Target, a STAS domain-containing protein: MHVIVGTTRARIVLSGEIDADLGADLQEATAAAEDSGLPVEIDAHHVTFMDSSGVAFLARLASRGPHRVRVLRAPPTVRFLLEVTRIGELLDIVDVDPGFDLDEPPGSGAGTTD

Starting antibody Fv (each chain numbered sequentially, with H: and L: marking its residues and target residues left unprefixed): VH: QVQLQESGPGLVKPSETLSLTCTVSGFVTIGGEWHWVRQAPGKGLEWLGVISSNGSTRYNTPFTSRLTISVDTSKNQFSLKLSSVTAADTAVYYCARNWYIYGYHWGQGTLVTVSS VL: EIVLTQSPDFQSVTPKEKVTITCRASQSVFLVLHWYQQKPDQSPKLLIKHVSTLSSGIPSRFSGSGSGTDFTLTINSLEAEDAATYYCQQNLLSPDTFGQGTKLEIK

The two are predicted to dock like this:
């Protein structure tokens, strides 16, 4: 997993199995995202499995920040977990990846800066 | 490994300010949350407040008018000031640290008695 | 504020017995709940994190379960050294809160 800090958002990219073996990585990624001071979003598209530590991670991340957290392209297994735990009630679940180029810095021209 | 040690006067007079320092030793990363918790004799644990390494704070509601938590990252220290103390503020005071989703790593605790 | 209520407040127990301590939250904390053990004149020690994950070095006779609002700490075969006060804690929402504690004593 890794963190992408843009000008208007921070993105945590999750992939594969999210379990207690990744606890340190989840902690580091969250610290980086929170230190940015930006709204946080989770790209869950490539998650194949999530256990209780992954669920606790999402619950706390969603509960503590100043902004609602977006979860992008959550697969059916993740959607099911968010539903049965009711953590999905704390999140904005989005079926598409809006991309960072949708949220340009102030002073950019309309649409592009090549 | 991180070690936390509380220090300060063990006796404080009523109406004065209780002032404690938590000294952090060992390797210290910049992230995490730094807490103060107290325990009155024979009573449970009471969370007072937290500071992040960037200086952002949150205080428990009963203490918002009396409590100040501050950090000096250059000295690996964070501090507690509790103003206008009474005998009800007599407790063991703990500093503690956690990483985001993990539980606390606790200091040794220091008893502060509020008495004339 | 999320209130955590433990039961029982106190229990006198015999070694090798199974002990169960409950923690009920006033609203869902999902899985963001931890357990601490505090022996007399000592700091609290992290026992279980995230409901069910044992902290490093904690004996396997300890276990945790639950989700949402109802949580249980179990000691499957009590040892004399387990005489202590046990606290549940949530850090989902600020302020962080603790249960009132459950004191276990050996008969």
């Amino acid at each position: 997993m890794h963190v992408i800090v843009g000008t208007t958002r921070a993105r945590i990219v999750l992939s594969g199995e999210i379990d207690a073996d990744l606890g340190a990585d989840l902690q580091e990624a969250t610290a980086a995202a929170e230190d940015s001071g930006l709204p946080v979003e989770i790209d869950a598209h490539h998650v194949t499995f999530m256990d209780s530590s992954g669920v606790a991670f999402l619950a706390r991340l969603a509960s503590r920040g100043p902004h609602r957290v977006r979860v992008l392209r959550a697969p059916p297994t993740v959607r099911f977990l968010l539903e049965v735990t009711r953590i999905g009630e704390l999140l904005d679940i989005v079926d598409v990846d809006p991309g960072f180029d949708l949220d340009e810095p102030p002073g950019s021209g309309a649409g592009t800066t090549d | 490994q991180v070690q936390l040690q509380e220090s300060g006067p063990g006796l404080v007079k009523p109406s004065e300010t209780l002032s404690l320092t938590c000294t952090v030793s060992g390797f210290v990363t910049i992230g995490g949350e730094w807490h103060w918790v107290r325990q009155a004799p024979g009573k449970g644990l009471e969370w007072l407040g937290v500071i992040s390494s960037n200086g952002s704070t949150r205080y428990n509601t009963p203490f918002t008018s009396r409590l100040t938590i501050s950090v000096d990252t250059s000295k690996n220290q964070f501090s507690l000031k509790l103003s206008s103390v009474t005998a009800a503020d007599t407790a063991v005071y703990y500093c503690a640290r956690n990483w985001y989703i993990y539980g606390y790593h606790w200091g040794q605790g220091t008893l502060v008695t509020v008495s004339s | 504020e999320i209130v955590l209520t433990q039961s029982p407040d106190f229990q006198s127990v015999t070694p090798k017995e199974k002990v169960t301590i409950t923690c009920r939250a006033s609203q869902s904390v999902f899985l963001v709940l931890h357990w601490y053990q505090q022996k007399p004149d000592q700091s609290p020690k992290l026992l279980i994190k995230h409901v069910s994950t044992l902290s490093s070095g904690i004996p396997s006779r300890f276990s945790g379960s639950g989700s949402g609002t109802d949580f249980t700490l179990t000691i499957n075969s009590l040892e004399a050294e387990d005489a202590a006060t046990y606290y549940c804690q949530q850090n989902l929402l600020s302020p962080d809160t603790f249960g009132q504690g459950t004191k276990l004593e050996i008969k």

All structures and binding outcomes here came from computational prediction, and none was measured in an experiment.

The variant with L:L93->N was predicted to underperform its parent, the starting design, by a wide margin. In CDR-L3, L:L93 had rested against S63, and with asparagine there the binder could not be placed reliably. A polar amide was probably a poor substitute for leucine's nonpolar surface, and the edit was dropped.

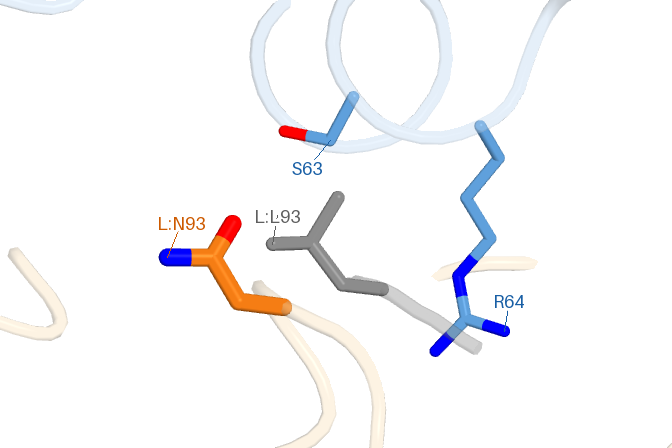
L:L93->N near S63 and R64, with the old side chain in gray, the new one in orange and target residues in blue. Throughout, dashed lines are the polar contacts of just the one model drawn; the description keeps to bonds found in a majority of the models.

Introducing L:L92->S lowered predicted affinity. This CDR-L3 leucine had covered A59 and S63 on a target helix while its backbone hydrogen-bonded to R64. The serine variant had no dependable binding geometry. Serine retains the backbone groups, so the likelier cause was the loss of side-chain bulk against the helix. The parent was unchanged.

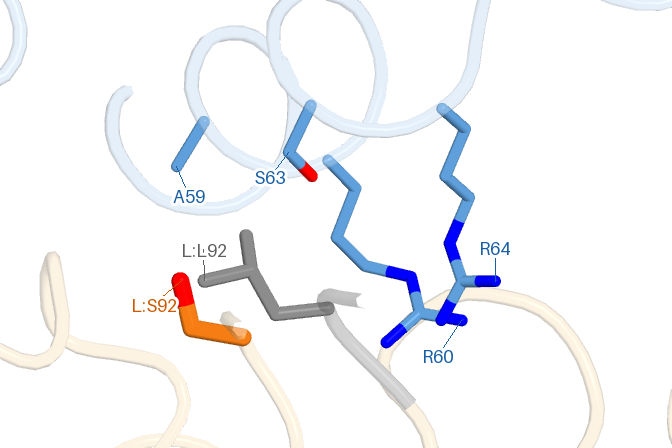
L:L92->S beside A59, R60, S63 and R64.

Under H:G31->R and H:R58->Q together, predicted affinity went up. The CDR-H1 glycine had made no consistent contact, whereas arginine formed salt bridges with E28 and D35 and lay against A31 between them. A long, positive side chain suits this acidic helix face. Position H:58, in CDR-H2, had no lasting contact before or after, and L:L93 lost its contact with S63. The new salt bridges were a plausible explanation, although neither edit was tested alone. Both were carried forward.

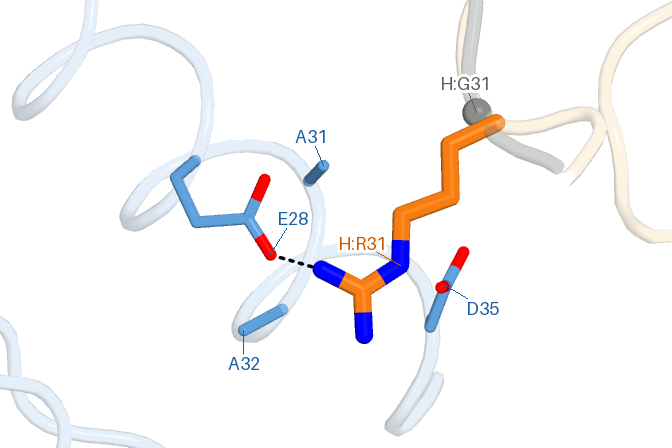
H:G31->R with E28, A31, A32 and D35.

The variant with H:N98->D was predicted to outbind the parent. Asparagine at this CDR-H3 position had only grazed R60, while aspartate, nearly the same shape but negatively charged, formed a salt bridge with it. That pairing probably drove the gain. H:I101 also picked up contacts with S53 and A56, and L:L93 returned to S63. This variant became the parent.

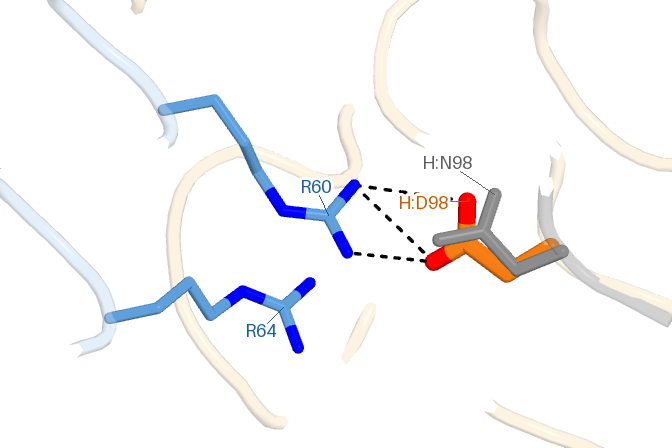
H:N98->D near R60 and R64.

Introducing H:Y102->A with L:L92->D sharply lowered predicted affinity. The CDR-H3 tyrosine had lain over G23, and the leucine against A59 and S63, with a backbone hydrogen bond to R64. No trustworthy pose emerged for the variant. Removing a ring from the flat surface a glycine offers could have hurt, as could putting a charge against A59, and the effects could not be separated. Neither edit was kept.

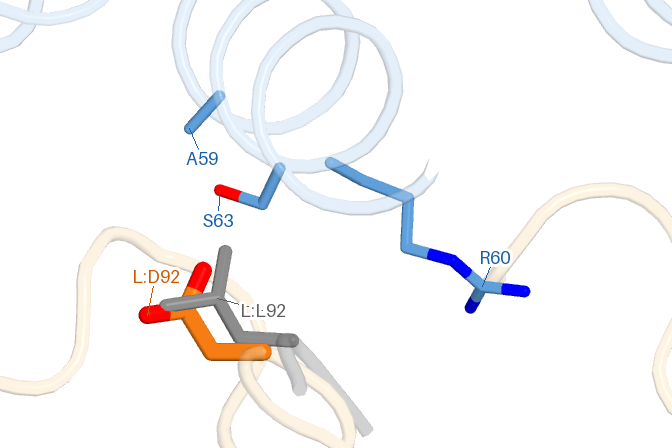
L:L92->D with A59, R60 and S63, the variant laid onto the parent's pose.

Under L:F30->S, predicted affinity fell steeply. The CDR-L1 phenylalanine had sat on a hydrophobic patch formed by A59, I87 and L90. With serine, the binder's placement became uncertain, presumably because a small hydroxyl side chain could not cover that patch. The parent kept L:F30.

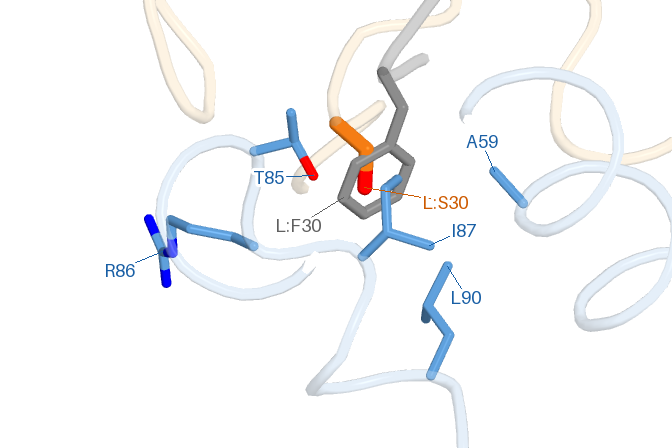
L:F30->S with A59, T85, R86, I87 and L90.

The variant with H:S53->K was predicted to bind less well than the parent. In CDR-H2, serine's hydrogen bond to D35 became a lysine salt bridge. Elsewhere, H:I101 lost its contacts with the target's S53 and A56, and L:H50 engaged them instead. Since H:R31 already paired with D35, another positive charge may have added too little to pay for that rearrangement. The edit was dropped.

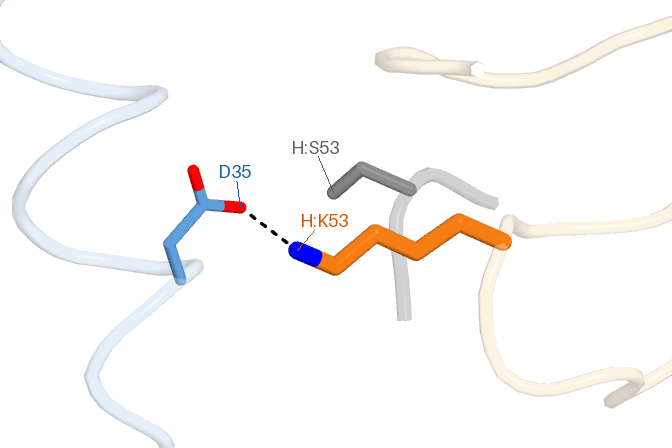
H:S53->K next to D35.

Introducing L:T53->I raised predicted affinity. Neither residue at this CDR-L2 position made a consistent target contact, so direct contacts did not explain the gain. Farther away, H:N54 gained a hydrogen bond to the backbone of E34, and H:E33 came up against E34. Meanwhile H:I101 left F57, and L:L92 lost its backbone hydrogen bond to R64. The edit was carried forward.

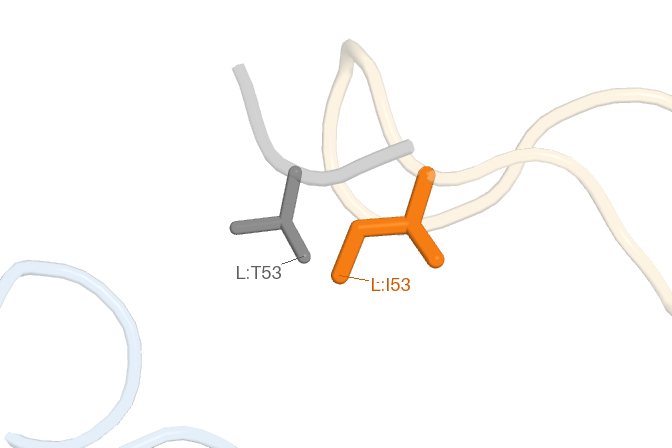
L:T53->I, with no target residue close enough to be drawn.

Under H:W99->S, predicted affinity dropped sharply. The CDR-H3 tryptophan had leaned on Q27 and hydrogen-bonded to it through its backbone. Serine still touched Q27 but lost the bond, and H:S53 lost its own bond to D35. New hydrogen bonds to Q27 from H:R97 and the H:R31 backbone did not compensate, suggesting that the large ring helped seat the heavy chain. Tryptophan stayed.

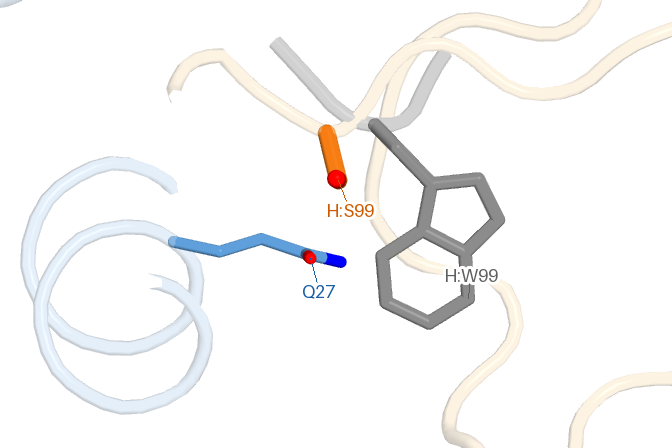
H:W99->S beside Q27.

The variant with L:S94->T roughly matched the parent in predicted affinity. Serine and threonine both only brushed R64 from CDR-L3, so the added methyl group apparently had little to act on. L:H50 gained a hydrogen bond to the backbone of the target's S53, with no clear benefit. The edit was not carried forward.

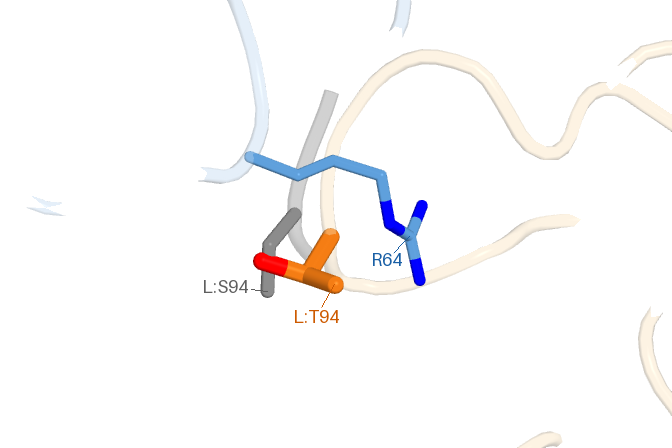
L:S94->T near R64.

Introducing H:E33->K with H:I101->S greatly lowered predicted affinity. In CDR-H1, H:E33 had formed salt bridges with R60 and R64 despite lying close to the like-charged E34. In CDR-H3, H:I101 had fitted against S53, A56 and R60. The variant could not be positioned with confidence. Lysine would be expected to repel the arginines, and serine to leave a gap along the helix, but the share of each was unknown. Both edits were dropped.

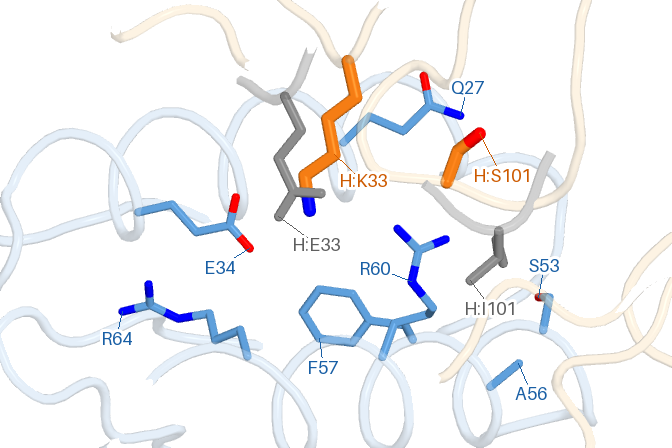
H:E33->K and H:I101->S among Q27, E34, S53, A56, F57, R60 and R64.

Under L:F30->M, predicted affinity went far down. Phenylalanine had contacted A59 and I87 in this parent, whereas methionine met V55, A56 and T85 in a shifted pose that lacked the hydrogen bond from H:S53 to D35. Hydrophobicity alone seemed insufficient, perhaps because a flexible chain could not hold the place of a broad, rigid ring. The parent was unchanged.

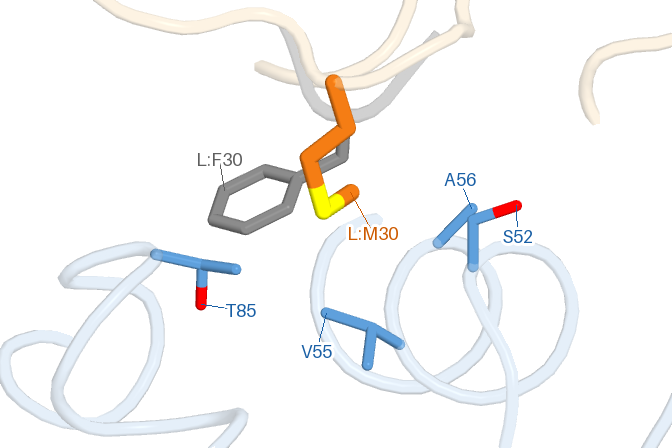
L:F30->M with S52, V55, A56 and T85, the parent laid onto the new pose.

The variant with H:G32->E was predicted to bind far more weakly than the parent. This CDR-H1 glycine had sat just within reach of A31, E34 and D35. Glutamate found no stable contact, and the bond from H:S53 to D35 disappeared. A larger, negative residue was probably both crowded and repelled beside that acidic stretch. New contacts elsewhere, including H:W99 with A24, did not make up the loss, and glycine stayed.

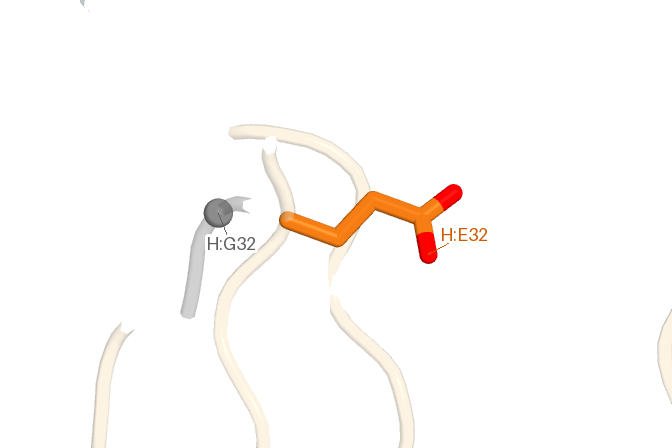
H:G32->E, with the parent laid onto the new pose and no target residue near enough to be drawn.

Introducing H:R31->Y with H:G32->D cut predicted affinity severely, leaving no reliable pose. Tyrosine could not reproduce arginine's salt bridges to E28 and D35, while aspartate put a negative charge where glycine had skimmed A31, E34 and D35. Together they likely spoiled the loop's charge match with the helix, though neither was isolated. The pair was discarded.

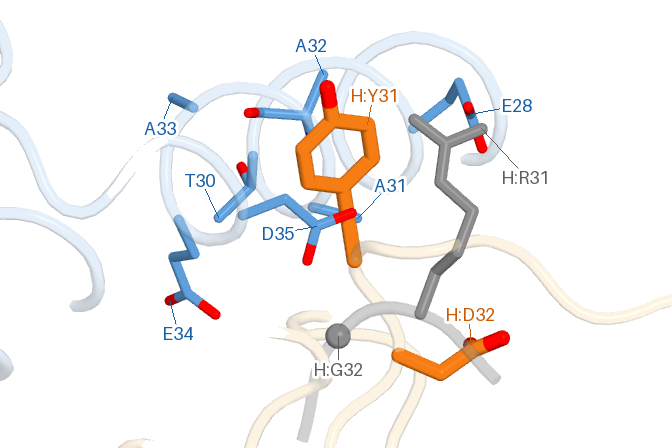
H:R31->Y and H:G32->D near E28, A31, E34 and D35, the variant laid onto the parent's pose.

Under H:R31->Y and L:F30->M together, predicted affinity fell heavily. The edits replaced both the arginine that bridged E28 and D35 and the ring that covered A59 and I87, and the resulting geometry was uncertain. Methionine alone had already been very costly, so this variant said little about tyrosine itself. Neither edit was kept.

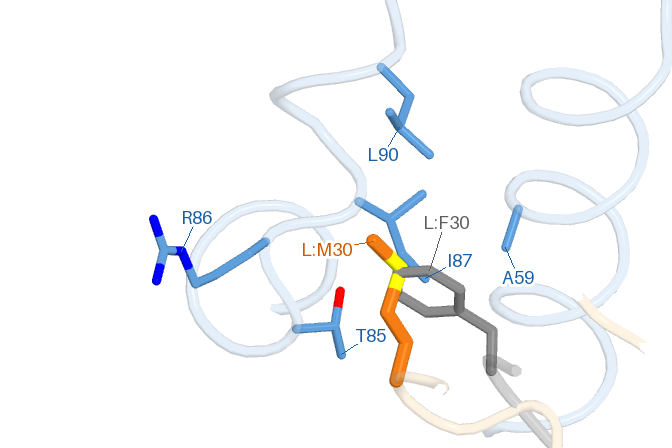
L:F30->M with A59, T85, R86, I87 and L90.

The variant with L:F30->A was predicted to fall far short of the parent. Alanine kept the contact with I87 but no longer reached A59. L:L31 gained a contact with V55, while H:S53 again lost its bond to D35. Taken with serine and methionine, this suggested that the patch needed phenylalanine's size and shape as well as its nonpolar character. The edit was dropped.

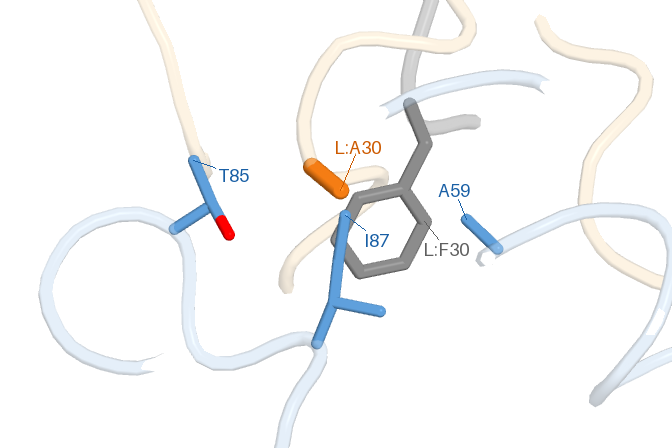
L:F30->A beside A59, T85 and I87.

The best design overall carried H:G31->R, H:R58->Q, H:N98->D and L:T53->I. It was predicted to bind far better than the starting design, and its interface was modelled with moderate confidence.

Final sequence: VH: QVQLQESGPGLVKPSETLSLTCTVSGFVTIRGEWHWVRQAPGKGLEWLGVISSNGSTQYNTPFTSRLTISVDTSKNQFSLKLSSVTAADTAVYYCARDWYIYGYHWGQGTLVTVSS VL: EIVLTQSPDFQSVTPKEKVTITCRASQSVFLVLHWYQQKPDQSPKLLIKHVSILSSGIPSRFSGSGSGTDFTLTINSLEAEDAATYYCQQNLLSPDTFGQGTKLEIK

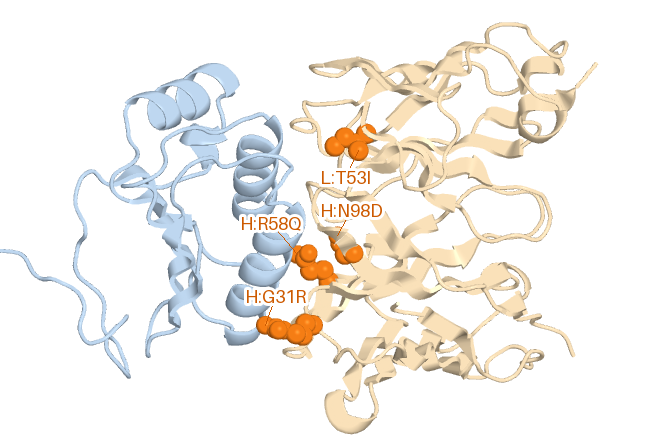
The whole final complex, with the target in pale blue, the binder in pale orange and side chains that differ from the start as orange spheres.

The predictions favored a binder that matched both the acidic and the basic parts of this target. Facing E28 and D35, that meant a long positive side chain at H:31, with glycine at H:32 and a small hydrogen-bonding serine at H:53. Facing R60 and R64, it meant carboxylates at H:33, H:98 and L:96, of which only H:98 was tested by a single edit.

Around those charges, the predictions favored substantial, well-fitted side chains: phenylalanine at L:30 against A59 and I87, tryptophan at H:99 against Q27, and leucines at L:92 and L:93 near S63. H:Y100, H:I101 and H:Y102 also lined the interface, though their separate contributions were untested, and isoleucine was preferred at L:53 for no evident contact reason. The changes to avoid were shrinking the aromatic or leucine side chains or making them polar, trading L:F30 for a flexible chain, placing an acid at H:32, and adding a lysine at H:53 merely because it could form another salt bridge.